# A minibinder at the surface of a bacterial peptidase M15A protein

The target was a bacterial peptidase M15A C-terminal domain-containing protein, or possibly one domain of it: MKNFQLHELVDKVTFEAEGEAAWKHLDGNALLALDDLSDFFSLLKGIHVPVICNNWHSGGQFQFRGYRPPFYPAHLSPLGSAHRTGKAFDLDVRGYNAEDARRLIIANQDSTLLSKIMRMEADVGWLHIDVMETGRPRIYLFRA

The starting design was a 73-residue minibinder: MSSRRYERQKRRVREFLRRYRIELSPREEEAFFETLDEAGMLNSPEPISDAQIYYDLSLFLRHRGRGRLRRRF

Modelled complex:
């Protein structure tokens, strides 16, 4: 990973229990998609744009915006969630609200930097991306 | 960890609900607190933030088939 550390992508409990072994929970294509997405926003703006997943390591409270381990409540995340297999990230993009970030991604979805993203969640206050198979040629906006 | 911490966090969540006029039935509220407890959010030494409550509540209501939260932060 060029743009992200492991502690940004897994919860504190998993990180403390497994250390670097916790990379095994994160899908390789999802990691590439996330790195490329970070590059996309920085290139678009012409300066570094922070893309935030978890922030528990730096004093924040976000722990489950990347990988969700088995103990994470089913009432917050169904067992079939893309997060459970390390295929999804819920993100804040500095300087862009979630709707604007989604619009920019859709408007530029032919970019090779966005080519691995399969789905985004519509109408939520964060940017959800994932690499779940859809059978569709382009990014699918879904509603849970 | 102490029951005072749990009650303080619950008060913060109730204040959030009142401040943003989000109504949960008593059964829904209890289920939400149980869910937050399972996720370790009520035992945190740091006060639970509005951003964290919004995120967890949005996921909770989505799972239960309720509509979207009308306020964003």
């Amino acid at each position: 990973m060029k743009n992200f550390q492991l502690h940004e992508l897994v919860d504190k409990v998993t990180f403390e229990a497994e250390g670097e072994a916790a990379w095994k929970h994160l899908d390789g294509n999802a990691l590439l998609a996330l790195d490329d997405l970070s590059d996309f926003f920085s290139l678009l703006k012409g300066i570094h744009v922070p893309v935030i997943c978890n922030n528990w390591h730096s004093g924040g409270q976000f722990q489950f915006r990347g990988y969700r381990p088995p103990f994470y409540p089913a009432h917050l995340s169904p067992l079939g969630s893309a997060h459970r297999t390390g295929k999804a990230f819920d993100l804040d993009v500095r300087g862009y609200n979630a709707e604007d970030a989604r619009r920019l991604i859709i408007a530029n979805q032919d970019s090779t930097l966005l080519s691995k993203i399969m789905r985004m969640e519509a109408d939520v206050g964060w940017l959800h991306i994932d690499v779940m198979e859809t059978g569709r040629p382009r990014i699918y906006l879904f509603r849970a | 960890m102490s029951s005072r911490r749990y009650e303080r966090q619950k008060r913060r969540v109730r204040e959030f609900l009142r401040r943003y006029r989000i109504e949960l039935s008593p059964r829904e509220e209890e289920a939400f607190f149980e869910t937050l407890d399972e996720a370790g959010m009520l035992n945190s030494p740091e006060p639970i933030s509005d951003a964290q409550i919004y995120y967890d509540l949005s996921l909770f209501l989505r799972h239960r088939g309720r509509g979207r939260l009308r306020r964003r932060f």

The site consisted mostly of target loops, with Asp90, Asp92 and Glu121 contributed by strands. Binder helix 3 lay across it, setting Tyr54, Tyr55, Ser58 and Leu59 around target Trp126. Helix 2 leaned on target Pro73 and Leu76. The loop before helix 3 hydrogen-bonded to target Gln61, and the loop after it reached target Asp123.

All structures and outcomes here came from computational prediction, and none was measured in the lab. Each variant was made from the running best and compared with it.

## Helix 3 and its flanking loops

All told, the Q52M+L59E variant was predicted to bind far more weakly. Binder Gln52 had rested on target Gln61, and Leu59 on target Leu76 and Trp126, but the variant could not be placed reliably. A carboxylate against those nonpolar side chains was a plausible cause, although Met52 may have contributed.

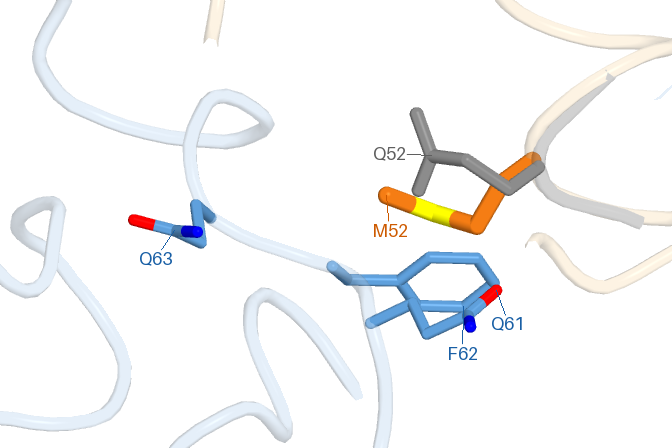
Q52M laid onto the earlier pose, with the old side chain gray, the new one orange and target Gln61, Phe62 and Gln63 blue. Only one of the repeated predictions is pictured each time, with dashes for its possible hydrogen bonds; the discussion ignores those that don't recur across predictions.

Incorporating S49T+H63N was expected to reduce affinity sharply. Binder Ser49 had hydrogen-bonded to target Gln61 through both backbone and side chain, while His63 lay against target His75. No convincing pose remained. Threonine's extra methyl may have crowded the loop, or asparagine may have replaced the ring poorly.

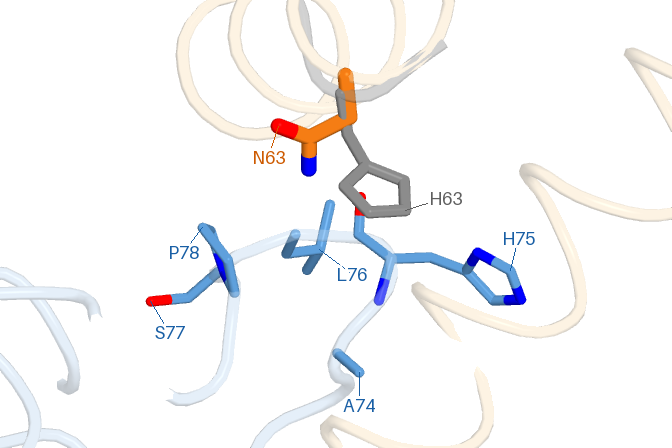
H63N laid onto the earlier pose, near target His75, Leu76 and Pro78.

For I48R+R68E, the predicted outcome was a large loss of affinity. Binder Ile48 had only grazed target Gln61, whereas binder Arg68 had formed a salt bridge with target Asp123, despite the nearby target Arg143. Reversing that charge would bring acids together, which could explain why the variant had no dependable pose.

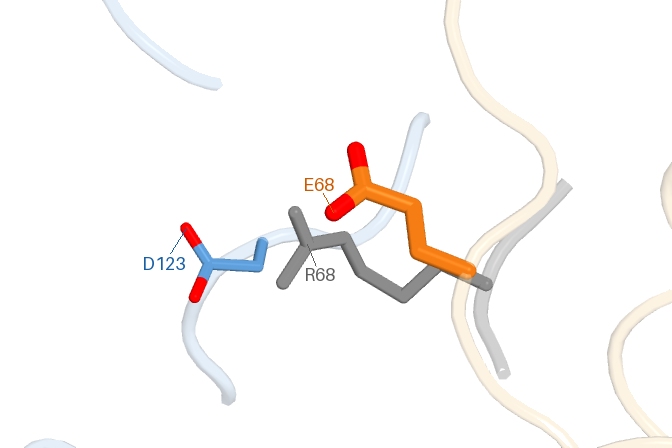
R68E laid onto the earlier pose, beside target Asp123.

The Y55F+H63Y variant was modelled as a much weaker binder, with no settled position on the target. Binder Tyr55 had packed against target Arg65, Asp90 and Trp126 and hydrogen-bonded to target Arg68 and Asp90. Phenylalanine lacks the hydroxyl for those bonds, though the larger ring at binder position 63 could also have hurt.

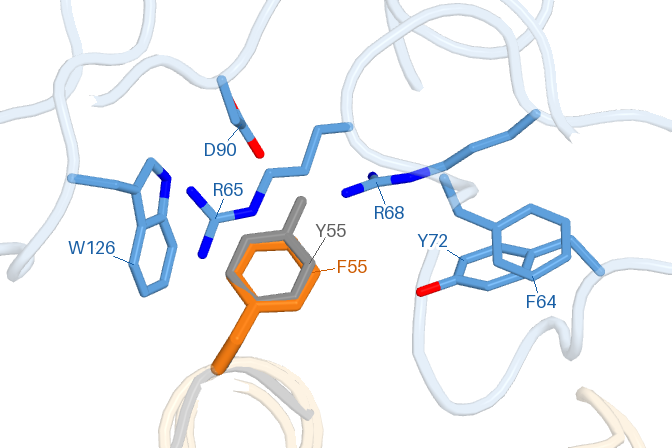
Y55F laid onto the earlier pose, among target Arg65, Arg68, Asp90 and Trp126.

Introducing A39R+L59W greatly reduced predicted affinity. Binder Ala39 had sat against target Pro73, and Leu59 against target Leu76 and Trp126. Both mutations added bulk where the surfaces already met, so crowding seemed a reasonable explanation for the lack of a reliable complex.

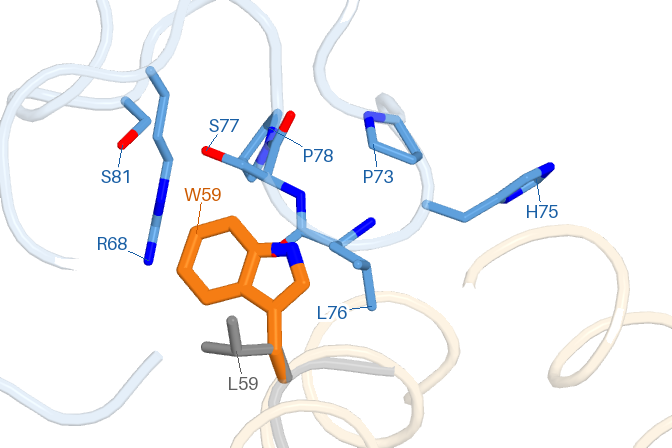
L59W laid onto the earlier pose, near target Pro73, His75 and Leu76.

With Q52E+Y54F, the computed result was a steep fall in affinity and an uncertain pose. Binder Gln52 had touched target Gln61, and Tyr54 had covered target Gly125 and Trp126. Both mutations roughly preserved shape, which pointed toward the added charge or the missing hydroxyl without distinguishing them.

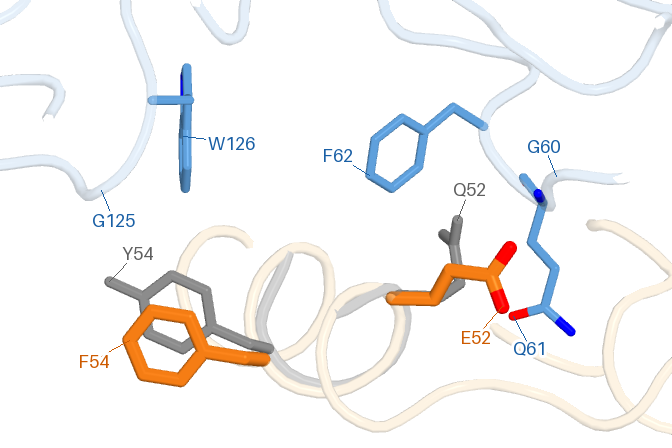
Q52E+Y54F laid onto the earlier pose, with target Gln61, Gly125 and Trp126.

## Around target Leu76 and Trp126

Overall, the T35S+L59H variant was predicted to bind more strongly, and it became the running best. Binder Thr35 had packed against target Pro73 and Leu76; Ser35 kept the Leu76 contact and hydrogen-bonded to target His75. Binder His59 met target Leu76 and Trp126 as leucine had, suggesting that a compact, largely neutral ring fitted where glutamate or tryptophan might not. Binder Asp56 also gained contact with target Leu76, while Gln52 left target Gln61. Neither mutation could be credited alone.

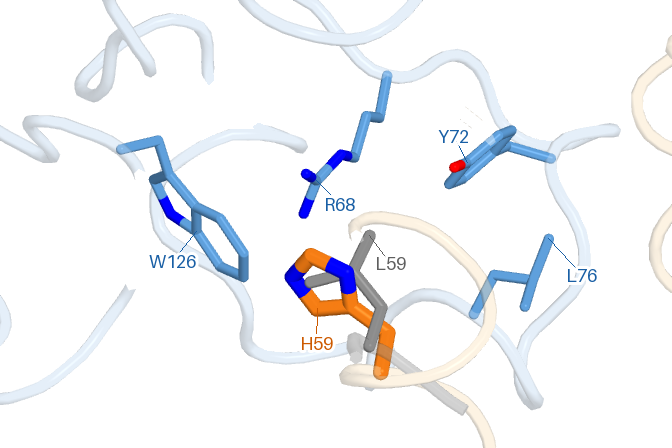
L59H among target Arg68, Tyr72, Leu76 and Trp126.

Adding Y55E+H63Q was expected to weaken binding greatly, and no trustworthy pose emerged. Glutamate at binder position 55 might seem suited to target Arg65 and Arg68, but it removed the ring from target Trp126 and would bring an acid toward target Asp90. Binder Gln63 also gave up the ring that had faced target His75.

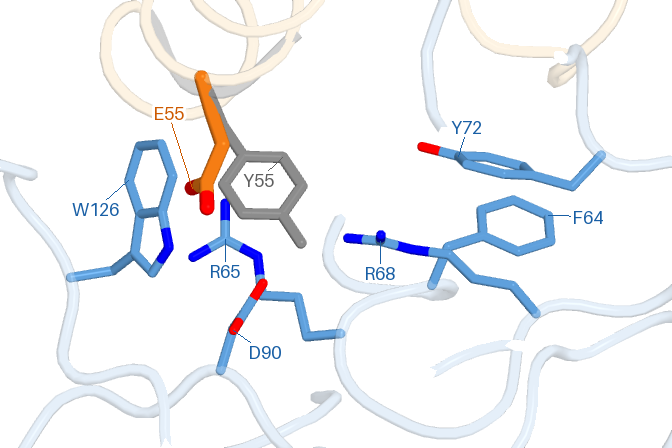
Y55E laid onto the earlier pose, among target Arg65, Arg68, Asp90 and Trp126.

For Y55F+R62Y, the prediction was a large loss of affinity, without a well-defined complex. Binder Arg62 had formed a salt bridge with target Glu121 and touched target Ala144, and tyrosine could not supply that charge. Both variants containing Y55F had now fared badly, but neither isolated the hydroxyl's contribution.

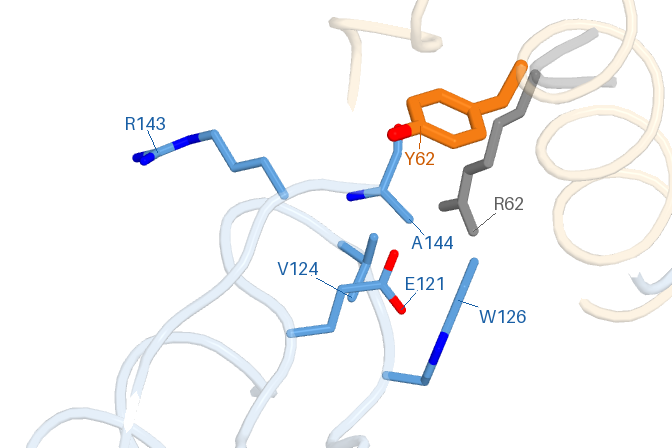
R62Y laid onto the earlier pose, near target Glu121, Arg143 and Ala144.

The F60L+R70I variant was computed to bind far more weakly. Binder Leu60 touched target His75 as phenylalanine had, and position 70 made no consistent contact before or after. The losses lay elsewhere: binder Ser35 lost its hydrogen bond to target His75, Glu38 its packing against target Pro73, and Glu46 its backbone bond to target Gln61. The mutated residues' own contacts did not explain this.

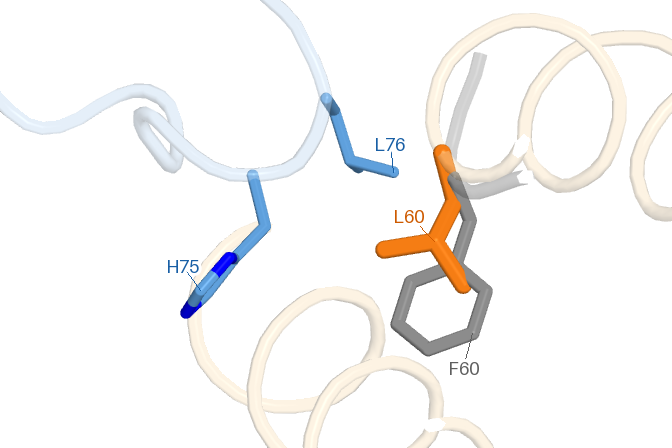
F60L beside target His75 and Leu76.

Incorporating E46D+S58W cut predicted affinity severely and left the binder's placement unresolved. Binder Glu46 had bonded to target Gln61 through its backbone, which aspartate could in principle still do. Binder Ser58 had sat directly against target Trp126, making the bulk of tryptophan the likelier problem.

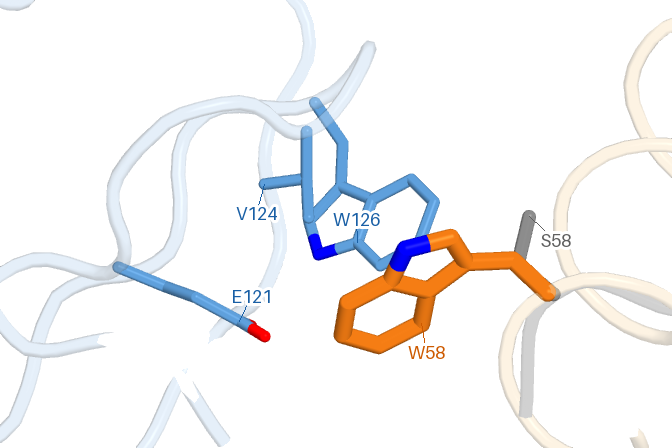
S58W laid onto the earlier pose, near target Glu121, Val124 and Trp126.

## The rim of the site

For I48L+A51E, the predicted outcome was a gain of affinity, and both mutations were carried forward. Binder Leu48, like isoleucine, only brushed target Gln61. Binder Ala51 had scarcely reached target Arg65, whereas Glu51 formed a salt bridge with it and packed against target Phe62. Those contacts may have outweighed repulsion from nearby target Asp92. Binder Arg71 also gained a hydrogen bond to the backbone of target Gly125, while binder Asp56 and Arg68 lost packing against target Leu76 and Arg143, respectively.

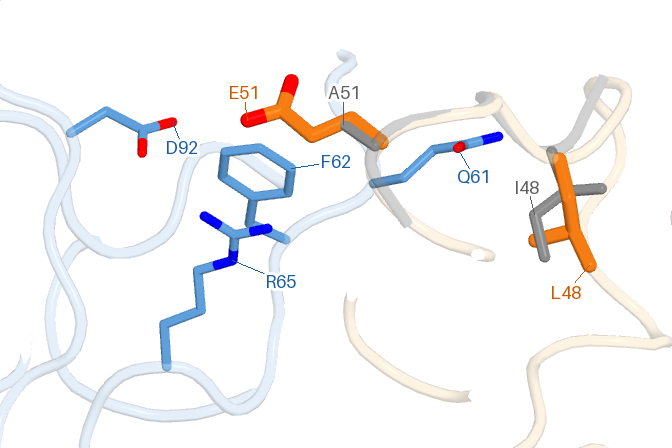
I48L+A51E with target Gln61, Phe62, Arg65 and Asp92.

All told, the F60I+R71K variant was predicted to bind more weakly. Binder Ile60 engaged target His75 and Leu76 more fully than phenylalanine, but Lys71 lost the bond to target Gly125. New contacts appeared, including binder Met41 with target Phe64 and binder Arg64 with target His75. They apparently did not compensate, as binder Glu51 lost its salt bridge, and binder Ser35 and His63 lost their interactions with target His75.

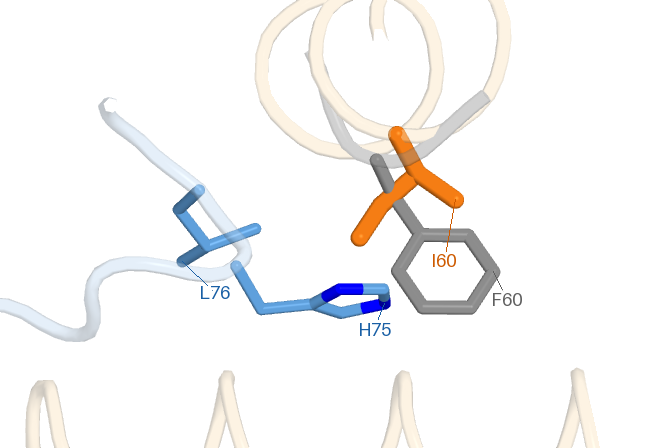
F60I beside target His75 and Leu76.

Introducing E38F+Y54L was expected to lower affinity greatly. Binder Phe38 rested on target Pro73 as glutamate had, and Asp56 regained target Leu76. Binder Leu54, however, made no lasting contact, whereas tyrosine had packed against target Gly125 and Trp126 and hydrogen-bonded to the Gly125 backbone. That loss was the likelier cause.

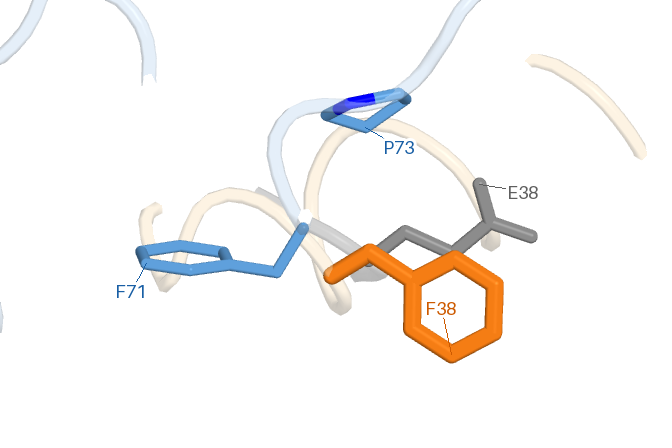
E38F beside target Phe71 and Pro73.

With R27E+S44L, the computed outcome was higher affinity, making this the running best. Binder Ser44 had hardly touched target Gln61, while the larger leucine packed against it. Binder Met41 and Asp56 also gained contact with target Phe64 and Leu76, respectively. Broader packing plausibly helped. Binder position 27 had no stable target contact in either form, although an indirect effect of its charge reversal remained possible.

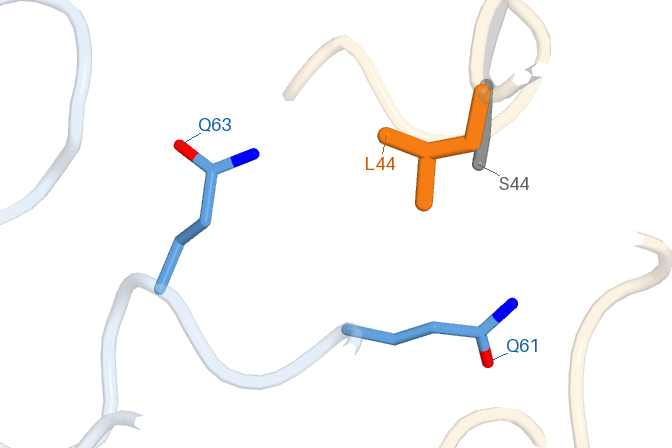
S44L beside target Gln61 and Gln63.

## The tyrosines of helix 3

The F32Y+Y54M variant was modelled as binding far more weakly. Binder Phe32 had only skimmed target Leu76, and neither new side chain held a contact. The pose shifted, separating binder Glu46 from target Gln61, Ser58 from target Trp126, and binder Arg68 from its packing against target Asp123. Phenylalanine, leucine and methionine at binder position 54 had all accompanied large predicted losses, suggesting that both ring and hydroxyl mattered.

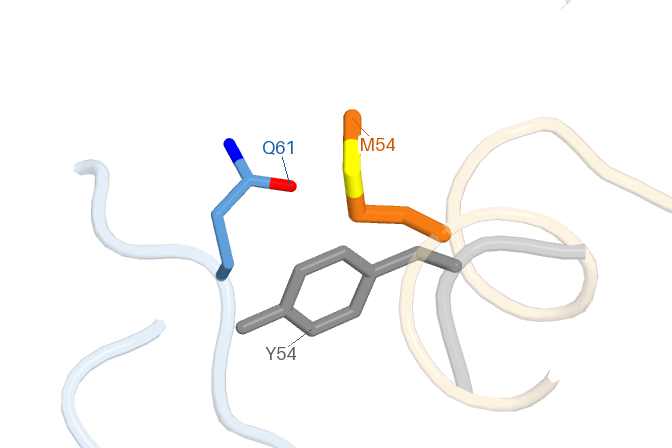
Y54M near target Gln61, with the old binder laid onto the new pose.

Incorporating Y55N+H59T was predicted to reduce affinity drastically, and no credible pose was found. Asparagine at binder position 55 was probably too short to reproduce tyrosine's bonds to target Arg68 and Asp90. Binder Thr59 also offered less surface than histidine to target Leu76 and Trp126.

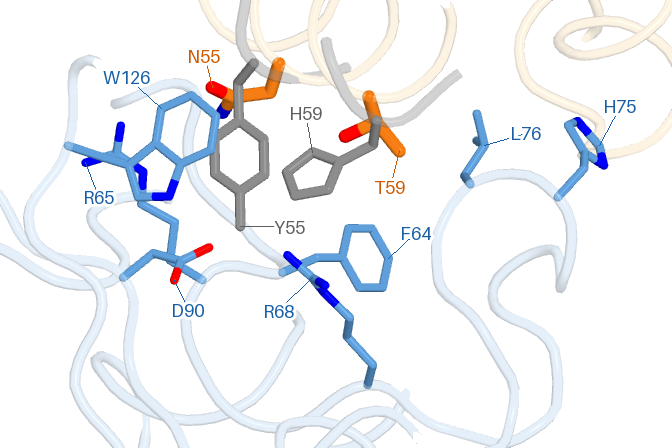
Y55N+H59T with target Arg68, Leu76, Asp90 and Trp126.

## The whole interface

The best design overall combined T35S+L59H, I48L+A51E and R27E+S44L, and was predicted to bind far better than the start, with a confidently modelled interface.

Its sequence was: MSSRRYERQKRRVREFLRRYRIELSPEEEEAFFESLDEAGMLNLPEPLSDEQIYYDLSHFLRHRGRGRLRRRF

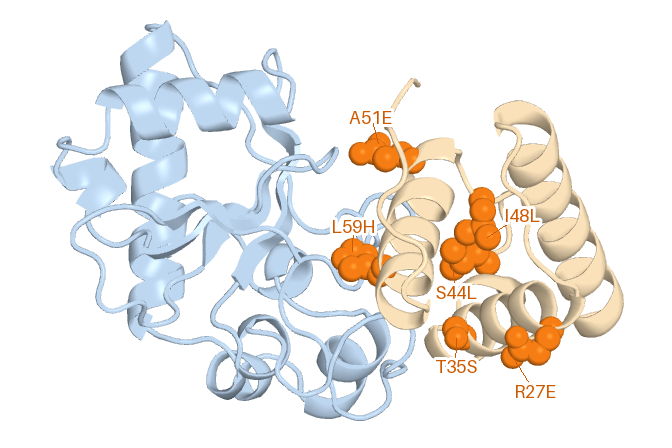
The final complex, with the target pale blue, the binder pale orange and side chains that differ from the start as orange spheres.

The predictions favored a helix fitted closely around target Trp126. That meant tyrosine at binder position 54 to reach the target Gly125 backbone, tyrosine at 55 to bond with target Arg68 and Asp90, a small residue at 58, and a medium-sized one such as histidine at 59. Binder Arg62 and Arg68 matched target Glu121 and Asp123, while binder Ser35 and His63 hydrogen-bonded to target His75.

At the rim, they favored a small binder residue at 39, leucine at 44, and a loop presenting Ser49 and backbone groups to target Gln61. Binder Glu51 packed against target Phe62, though its salt bridge was not evident in the final model.

Mutations always came in pairs, so these individual preferences remained inferences. Within that limit, the predictions argued against replacing either tyrosine or His63, adding large side chains at binder positions 39, 58 or 59, putting an acid at 59, or removing the positive charges at 62 and 68.